Side-chain swaps in an antibody against protocadherin beta-6

A lone phenylalanine stands out on a strand of the cadherin domain of mouse protocadherin beta-6, in a site rich in charged and polar side chains. That domain is the target, and the binder is an antibody Fv. None of these binders has been made or assayed, so structures and binding effects alike are predictions.

Target sequence: IRYSIPEETESGYLVAHLAKDLGFRVGELATRRARIHHRGNKELLQLDVETGNLLLKEKPDREALCGATEPCVLHFQIILENPVQFFQTELQLTDINDHSPEF

Starting antibody: VH: QVQLVQSGAEVKKPGASVKVSCKASGYTSTKDDINWVRQATGQGLEWMGWIDLKYGATGYAQKFQGRVTMTRNTSISTAYMELSSLRSEDTAVYYCARELESSDIIVLLYWGQGTTVTVSS VL: QSVLTQPPSVSAAPGQKVTISCSGSSSNIGSYEVSWYQQLPGTAPKLLIYDDDERPSGIPDRFSGSKSGTSATLGITGLQTGDEADYYCGTPDQESQQALVFGGGTKLTVL

Computed backbone of the complex, before any changes:
Amino acid sequence: IRYSIPEETESGYLVAHLAKDLGFRVGELATRRARIHHRGNKELLQLDVETGNLLLKEKPDREALCGATEPCVLHFQIILENPVQFFQTELQLTDINDHSPEF
Amino acid sequence: QVQLVQSGAEVKKPGASVKVSCKASGYTSTKDDINWVRQATGQGLEWMGWIDLKYGATGYAQKFQGRVTMTRNTSISTAYMELSSLRSEDTAVYYCARELESSDIIVLLYWGQGTTVTVSS
Amino acid sequence: QSVLTQPPSVSAAPGQKVTISCSGSSSNIGSYEVSWYQQLPGTAPKLLIYDDDERPSGIPDRFSGSKSGTSATLGITGLQTGDEADYYCGTPDQESQQALVFGGGTKLTVL
């Protein structure tokens, strides 16, 4: 699964209804102690295990996360237990100021 | 200061059960997951599982599934690990440990002093 | 046997530097941060390093961690006799579906 948000998106933004998208019932993420893992900026995303929602924890710094790389795609995992499972997920940061002025 | 104080040493016969306690004290956050790790004599560390003190959810390593039960009493900030159907191979020191809150993987920051369990006939 | 391989023992003289390796695979060290634990004789393990190279409060900077590919390294400089201990690496392992796996441990002897 790949989600997409603009690079200027503010903290607190609802990125996805992650539990619903992965087919989990409400509360299953909490009982299986679901965690989100991203090797880069560990403070970028938050998984609310009670709601099953994926939230943006801080405003992304595209240059710090991706440098000049296009497209800017961040790879993260959802780690669950009982049984242990790893789900691969992606977040793309899109450019919001892509238009040049015309004369 | 965060401290984890465990119950005292146990001697058990094969086939019995043992229940080890781990009392957390000092300043703690609103979420404290207690992990259990064992170490047989002269051997390495082996992760057994965890319990979430707030919600009571548990996760067990596959090796211990069916023999281990983790419980808690939140009013006294105490976690318990019970291992049933003991064998001589279960002779080990059993540790409780608290996870580092800022980590998105299991990292064990604070450790109890350990509880020696000896299984012998 | 652990999926994380450590040398069984290492030794060095006081004041010298030693490194302890932890070799894994793309399913563990290659995908997740590594933690390191020190276990002094007769005591519980103690966290030395987390997030590959971070020290918790109270750990002196002569302890360092690094990672390259699927291998992690604990470095100890200015060795002291009090550093004589067992050292364990730890991380998740995706292939065997373990939320935490430890290396087999390395005994450091300071001679």

HC and LC mark the antibody's heavy and light chains, each numbered sequentially, and residues with neither label belong to the target. Each mutant is built on and compared with the template, the best design so far.

Does HC p.Asp33Tyr retain, exceed or fall short of the starting antibody's binding?

Prediction: It far exceeds it. The starting antibody cannot be placed reliably on the target, whereas the mutant rests this CDR-H1 tyrosine against Arg33 in a target loop. An aromatic face probably suits the arginine's flat, charged end. This mutant becomes the template.

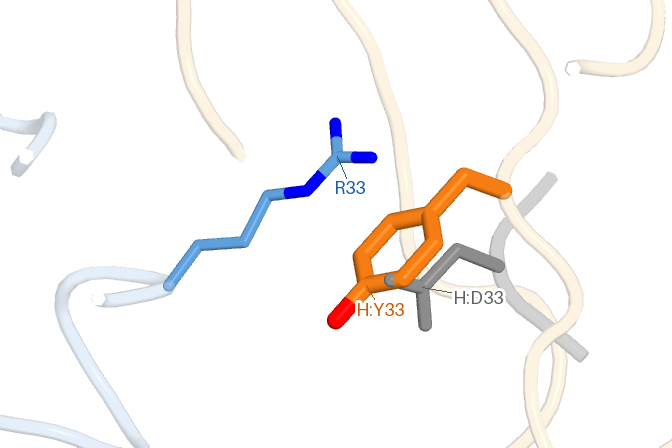
HC p.Asp33Tyr beside target Arg33, with the old side chain in gray, the new one in orange and the target in blue. In every panel, a dashed line is a polar contact in that particular model; the description keeps to bonds found in a majority of the models.

Verdict on LC p.Asp93Gly?

Prediction: Neutral, so the template stays. Aspartate and glycine both only graze target Phe86 from this CDR-L3 position. LC Tyr32 and LC Gln94 lose their hydrogen bonds to Gln77 at no apparent cost.

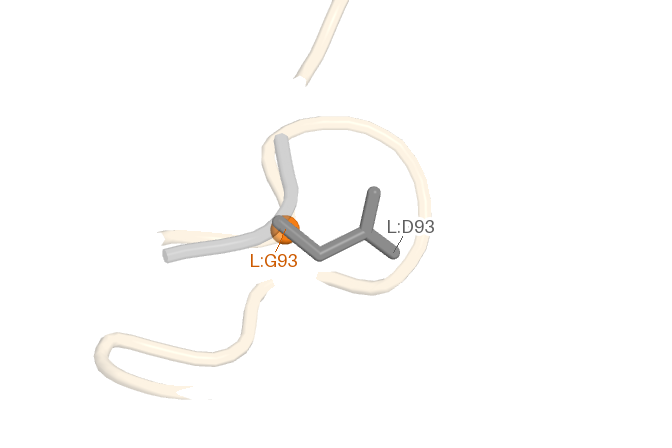
LC p.Asp93Gly, with no target residue near enough to draw.

What is the binding verdict on HC p.Thr58Val?

Prediction: Indifferent, with no real change. This CDR-H2 residue hydrogen-bonds to target Asn82 through its backbone, as valine also does, so the threonine hydroxyl seems dispensable. The swap is not kept.

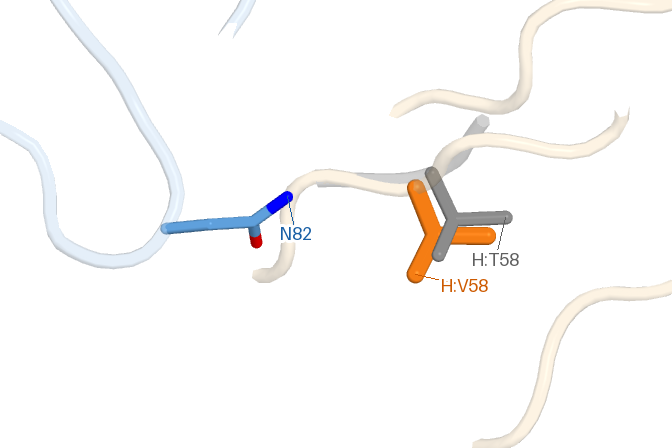
HC p.Thr58Val beside target Asn82.

Is LC p.Asp93Tyr likely to hurt the interaction?

Prediction: Yes, it likely does, and aspartate stays. Tyrosine still only brushes Phe86, and LC Gln94 loses its bond to Gln77. The harmless glycine swap loses that bond too, so the contacts do not explain the decline.

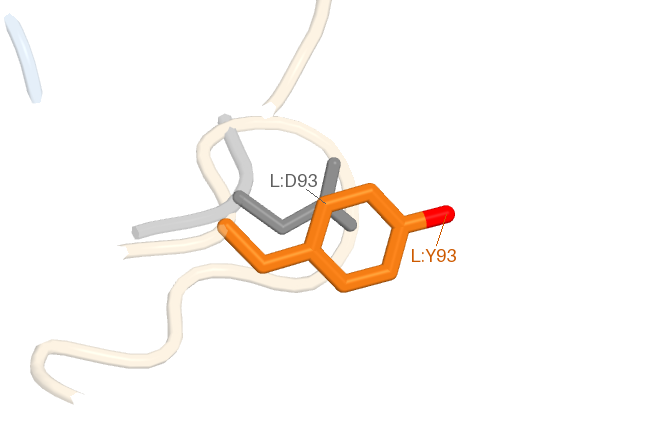
LC p.Asp93Tyr, with no target residue within drawing range.

Does LC p.Glu33Leu match, beat or trail the template's binding?

Prediction: It trails it. The CDR-L1 glutamate lies against target His37, hydrogen-bonds to it and forms a salt bridge with Lys42. Leucine keeps only the packing. New hydrogen bonds from HC Asp104 and LC Ser31 apparently cannot make up for the missing carboxylate and for the contacts LC Tyr32 loses with His37 and Gln77. Glutamate stays.

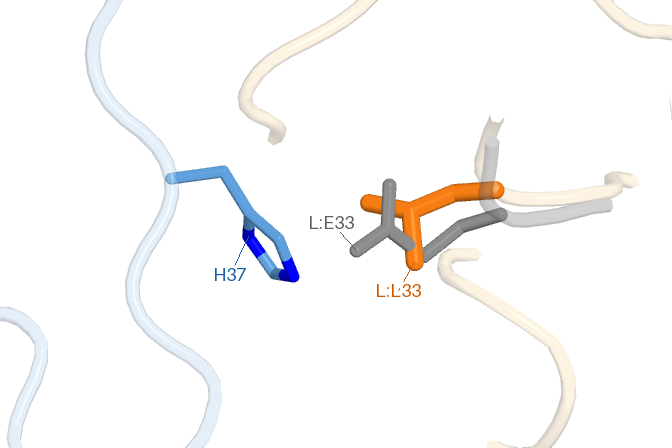
LC p.Glu33Leu beside target His37, with the old binder laid onto the new pose.

Verdict on HC p.Trp50His?

Prediction: Detrimental. Tryptophan in CDR-H2 spans target Arg33 and Glu81 and hydrogen-bonds to the latter. Histidine keeps the Glu81 contacts but misses Arg33, suggesting that the larger ring matters. Bonds from HC Thr58 to Asn82 and LC Gln94 to Gln77 also go. The template stands.

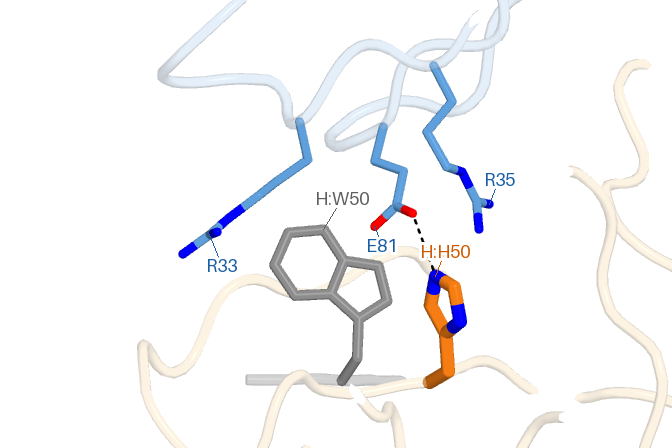
HC p.Trp50His among target Arg33, Arg35 and Glu81.

What is the binding verdict on LC p.Ser31Asp?

Prediction: Favorable, with stronger binding expected. Serine in CDR-L1 only skims target His37, Arg39 and Gln77. Aspartate hydrogen-bonds to Gln88, as LC Gln94 now does, while LC Tyr32 and LC Gln94 give up their bonds to Gln77. The carboxylate may be better placed to accept a bond from the Gln88 amide. The swap joins the template.

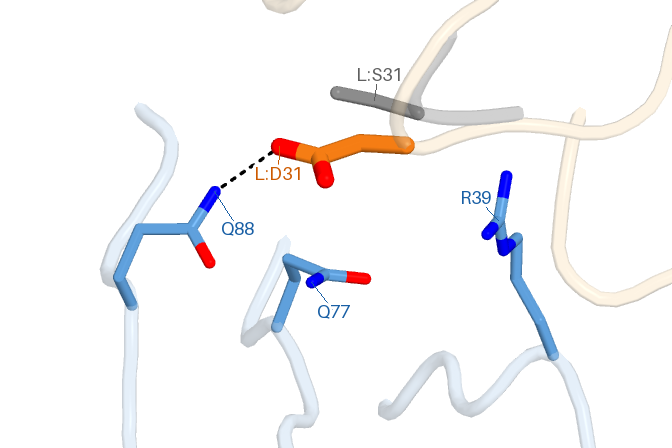
LC p.Ser31Asp with target Arg39, Gln77 and Gln88.

Would LC p.Tyr32Leu be expected to harm the interaction?

Prediction: Yes, probably. The CDR-L1 tyrosine lies across His37, Gln77 and Phe86 on the target's strands. Leucine reaches only His37, and LC Asp31 loses its bond to Gln88. A broad ring seems to cover this surface better, and tyrosine stays.

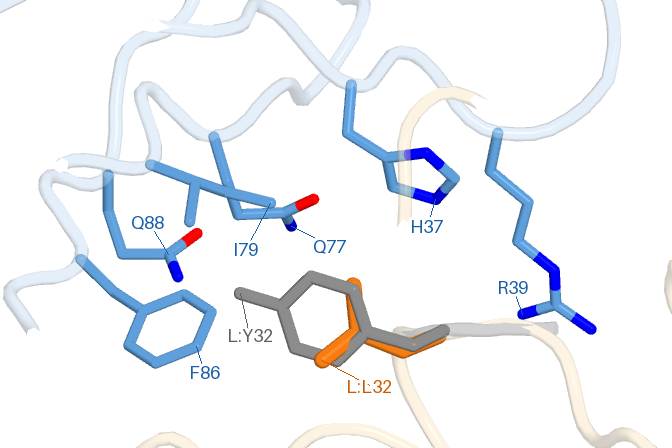
LC p.Tyr32Leu with target residues including His37, Gln77, Phe86 and Gln88.

Does HC p.Tyr33Asn retain, exceed or fall short of the template's binding?

Prediction: It falls short and is set aside. Asparagine still meets target Arg33, while the light chain gains contacts with Arg39 and loses the bond from LC Gln97 to the Val84 backbone. Both aspartate and asparagine fare worse than tyrosine here, which points to the value of the ring.

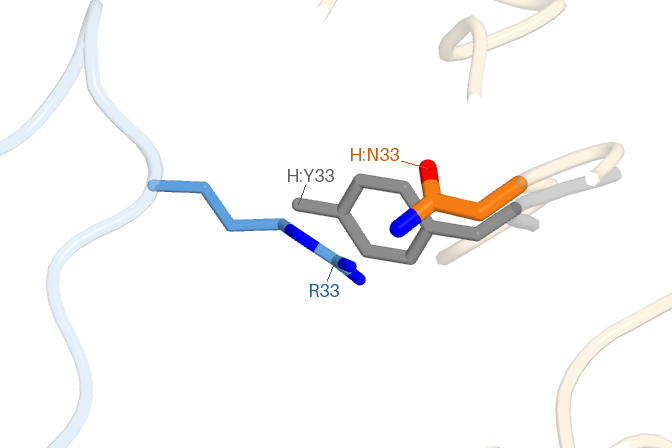
HC p.Tyr33Asn beside target Arg33.

Verdict on LC p.Pro92Phe?

Prediction: Beneficial. Proline in CDR-L3 touches only target Phe86, whereas phenylalanine covers the hydrophobic patch of Ile79, Val84 and Phe86. The pose also shifts, bringing HC Lys54 and HC Tyr55 to Glu50 and HC Ala57 to Thr31. Contacts from HC Ile105 to His37, LC Gly30 to Arg39 and LC Asp31 to Gln88 are lost. Fuller nonpolar burial and the new pose may both contribute, and the swap is carried forward.

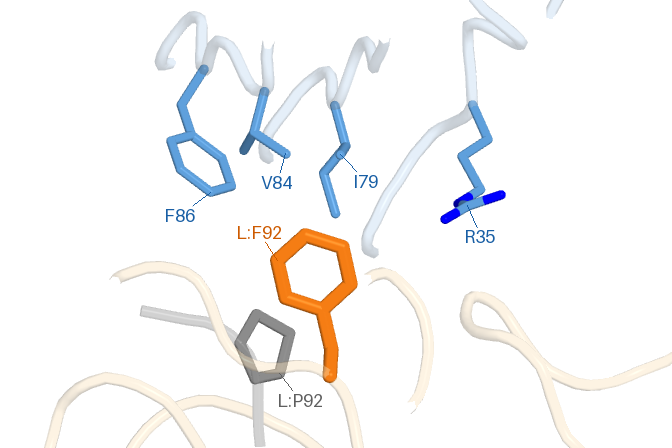
LC p.Pro92Phe with target Arg35, Ile79, Val84 and Phe86.

What is the binding verdict on HC p.Ile106Trp?

Prediction: Unfavorable, with far weaker binding expected. Isoleucine in CDR-H3 sits against target Arg33. Tryptophan adds contact with Arg35 and Glu81, including a hydrogen bond to the latter, but HC Asp104 loses packing and hydrogen bonding with His38. The bulky ring may displace the loop, and isoleucine stays.

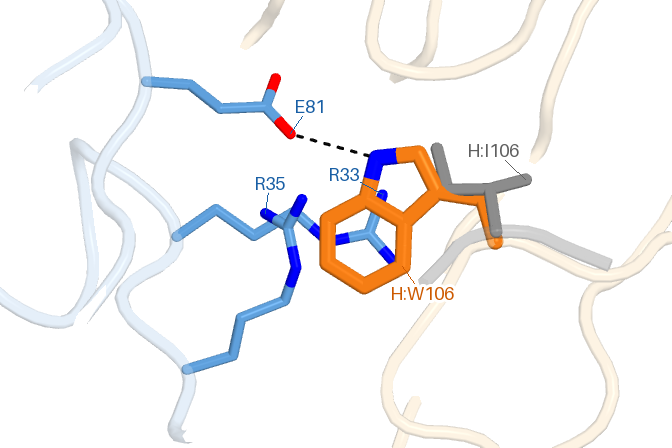
HC p.Ile106Trp among target Arg33, Arg35 and Glu81.

Is HC p.Asp104Asn likely to hurt the interaction?

Prediction: Yes, it likely hurts. The CDR-H3 aspartate nestles against target Ile36, His37 and His38, bonding to the backbone and side chain of His38. Asparagine keeps only the His37 contact. Those lost interactions seem to outweigh any relief from removing a negative charge near Glu43. Aspartate is kept.

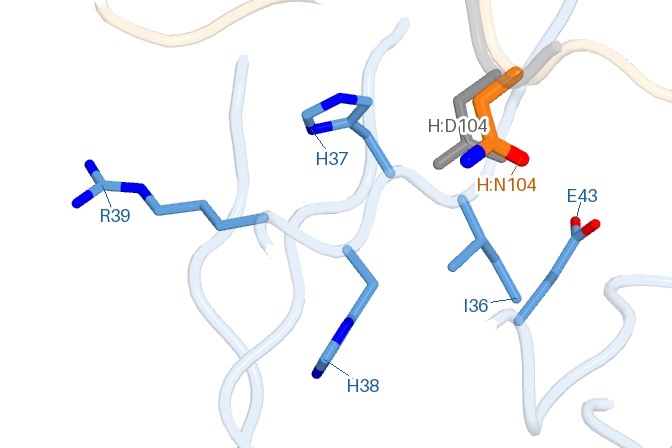
HC p.Asp104Asn with target Ile36, His37, His38, Arg39 and Glu43.

Does HC p.Tyr55His match, beat or trail the template's binding?

Prediction: It roughly matches it. Either CDR-H2 ring touches Ala30 in a target helix and hydrogen-bonds to Glu50. Tyrosine's additional packing against Glu50 appears to count for little. The template is unchanged.

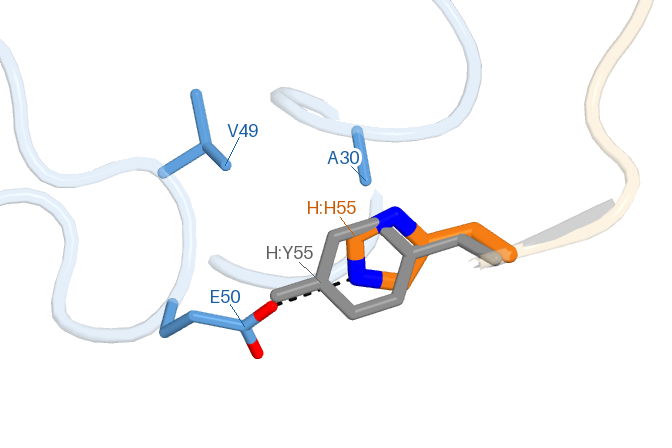
HC p.Tyr55His near target Ala30, Val49 and Glu50.

Verdict on HC p.Ile106Tyr?

Prediction: Detrimental, so isoleucine remains. Like tryptophan, tyrosine keeps Arg33, reaches Arg35 and bonds to Glu81. Meanwhile HC Asp104 loses its bonds to His38, and HC Lys54 its salt bridge to Glu50. Both aromatic swaps appear to gain local contacts at the expense of more useful ones elsewhere.

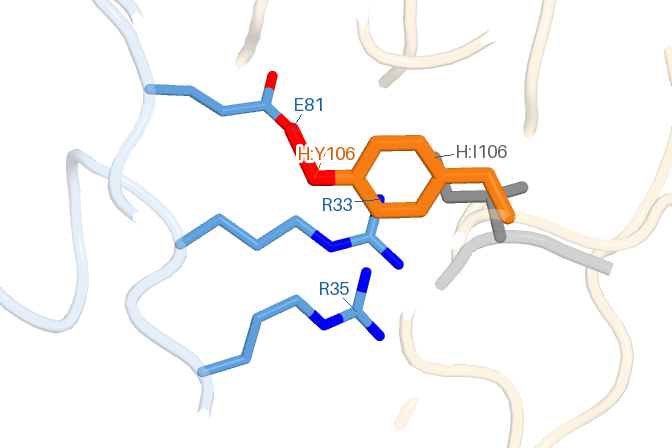
HC p.Ile106Tyr among target Arg33, Arg35 and Glu81.

What is the binding verdict on LC p.Phe92Met?

Prediction: Unfavorable, with weaker binding expected. Methionine keeps Ile79 and Phe86 but misses Val84. Although LC Tyr32 gains packing against Gln77, the HC Lys54 salt bridge and the HC Asp104 bonds to His38 disappear. Phenylalanine stays, and probably fills the patch better than either methionine or proline.

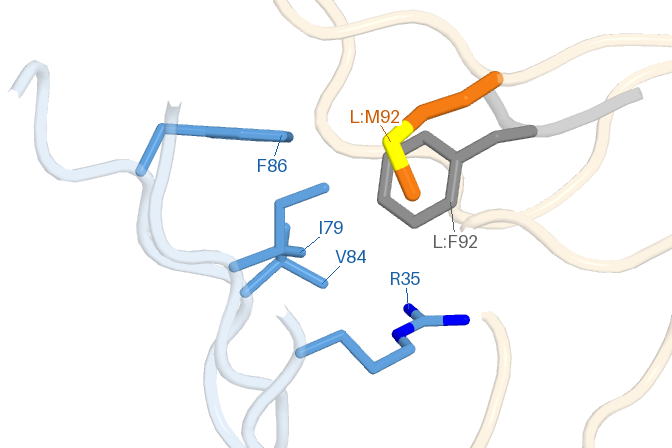
LC p.Phe92Met with target Arg35, Ile79, Val84 and Phe86.

Would HC p.Ser102Arg be expected to harm the interaction?

Prediction: No, it probably stays the same. Serine and arginine alike make only glancing contact with target Glu43 from CDR-H3, and the opposite charges form no salt bridge. The swap is not adopted.

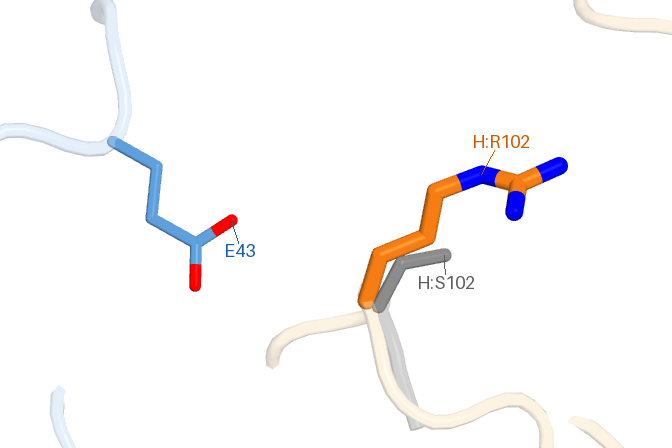
HC p.Ser102Arg near target Glu43.

Does LC p.Gln94Tyr retain, exceed or fall short of the template's binding?

Prediction: It retains it. Both side chains lean on target Phe86 from CDR-L3, and the ring finds no additional partner. Glutamine stays.

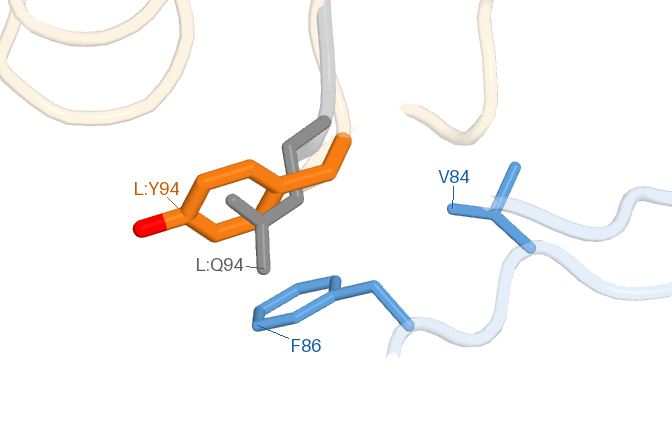
LC p.Gln94Tyr beside target Val84 and Phe86.

The best design overall is HC p.Asp33Tyr + LC p.Ser31Asp + LC p.Pro92Phe. It is predicted to bind far better than the starting antibody, with a confidently modelled interface.

Final antibody: VH: QVQLVQSGAEVKKPGASVKVSCKASGYTSTKDYINWVRQATGQGLEWMGWIDLKYGATGYAQKFQGRVTMTRNTSISTAYMELSSLRSEDTAVYYCARELESSDIIVLLYWGQGTTVTVSS VL: QSVLTQPPSVSAAPGQKVTISCSGSSSNIGDYEVSWYQQLPGTAPKLLIYDDDERPSGIPDRFSGSKSGTSATLGITGLQTGDEADYYCGTFDQESQQALVFGGGTKLTVL

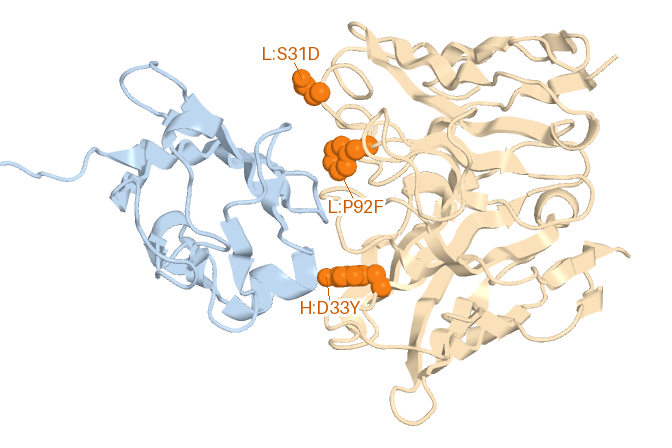
The whole final complex, with the target in pale blue, the binder in pale orange and the side chains that differ from the start as orange spheres.

The predictions favor a binder that surrounds target Arg33 with aromatic rings at HC Tyr33 and HC Trp50, an aliphatic side chain at HC Ile106 and a salt bridge from HC Glu99. They favor LC Phe92 over the hydrophobic patch of Ile79, Val84 and Phe86. Around the target's histidines they prefer carboxylates, LC Glu33 for His37 and HC Asp104 for His38, with the ring of LC Tyr32 alongside. LC Asp31 helps when introduced, though its bond to Gln88 is absent from the final pose.

There is more latitude at HC positions 55, 58 and 102 and LC position 94, each of which tolerates the swap tried, while LC position 93 accepts glycine but fares worse with tyrosine. The predictions argue against shrinking the aromatics that face Arg33, His37 and the hydrophobic patch, and against neutralizing LC Glu33 or HC Asp104. They also disfavor a large ring at HC position 106, where added contacts come with a looser modelled hold on His38.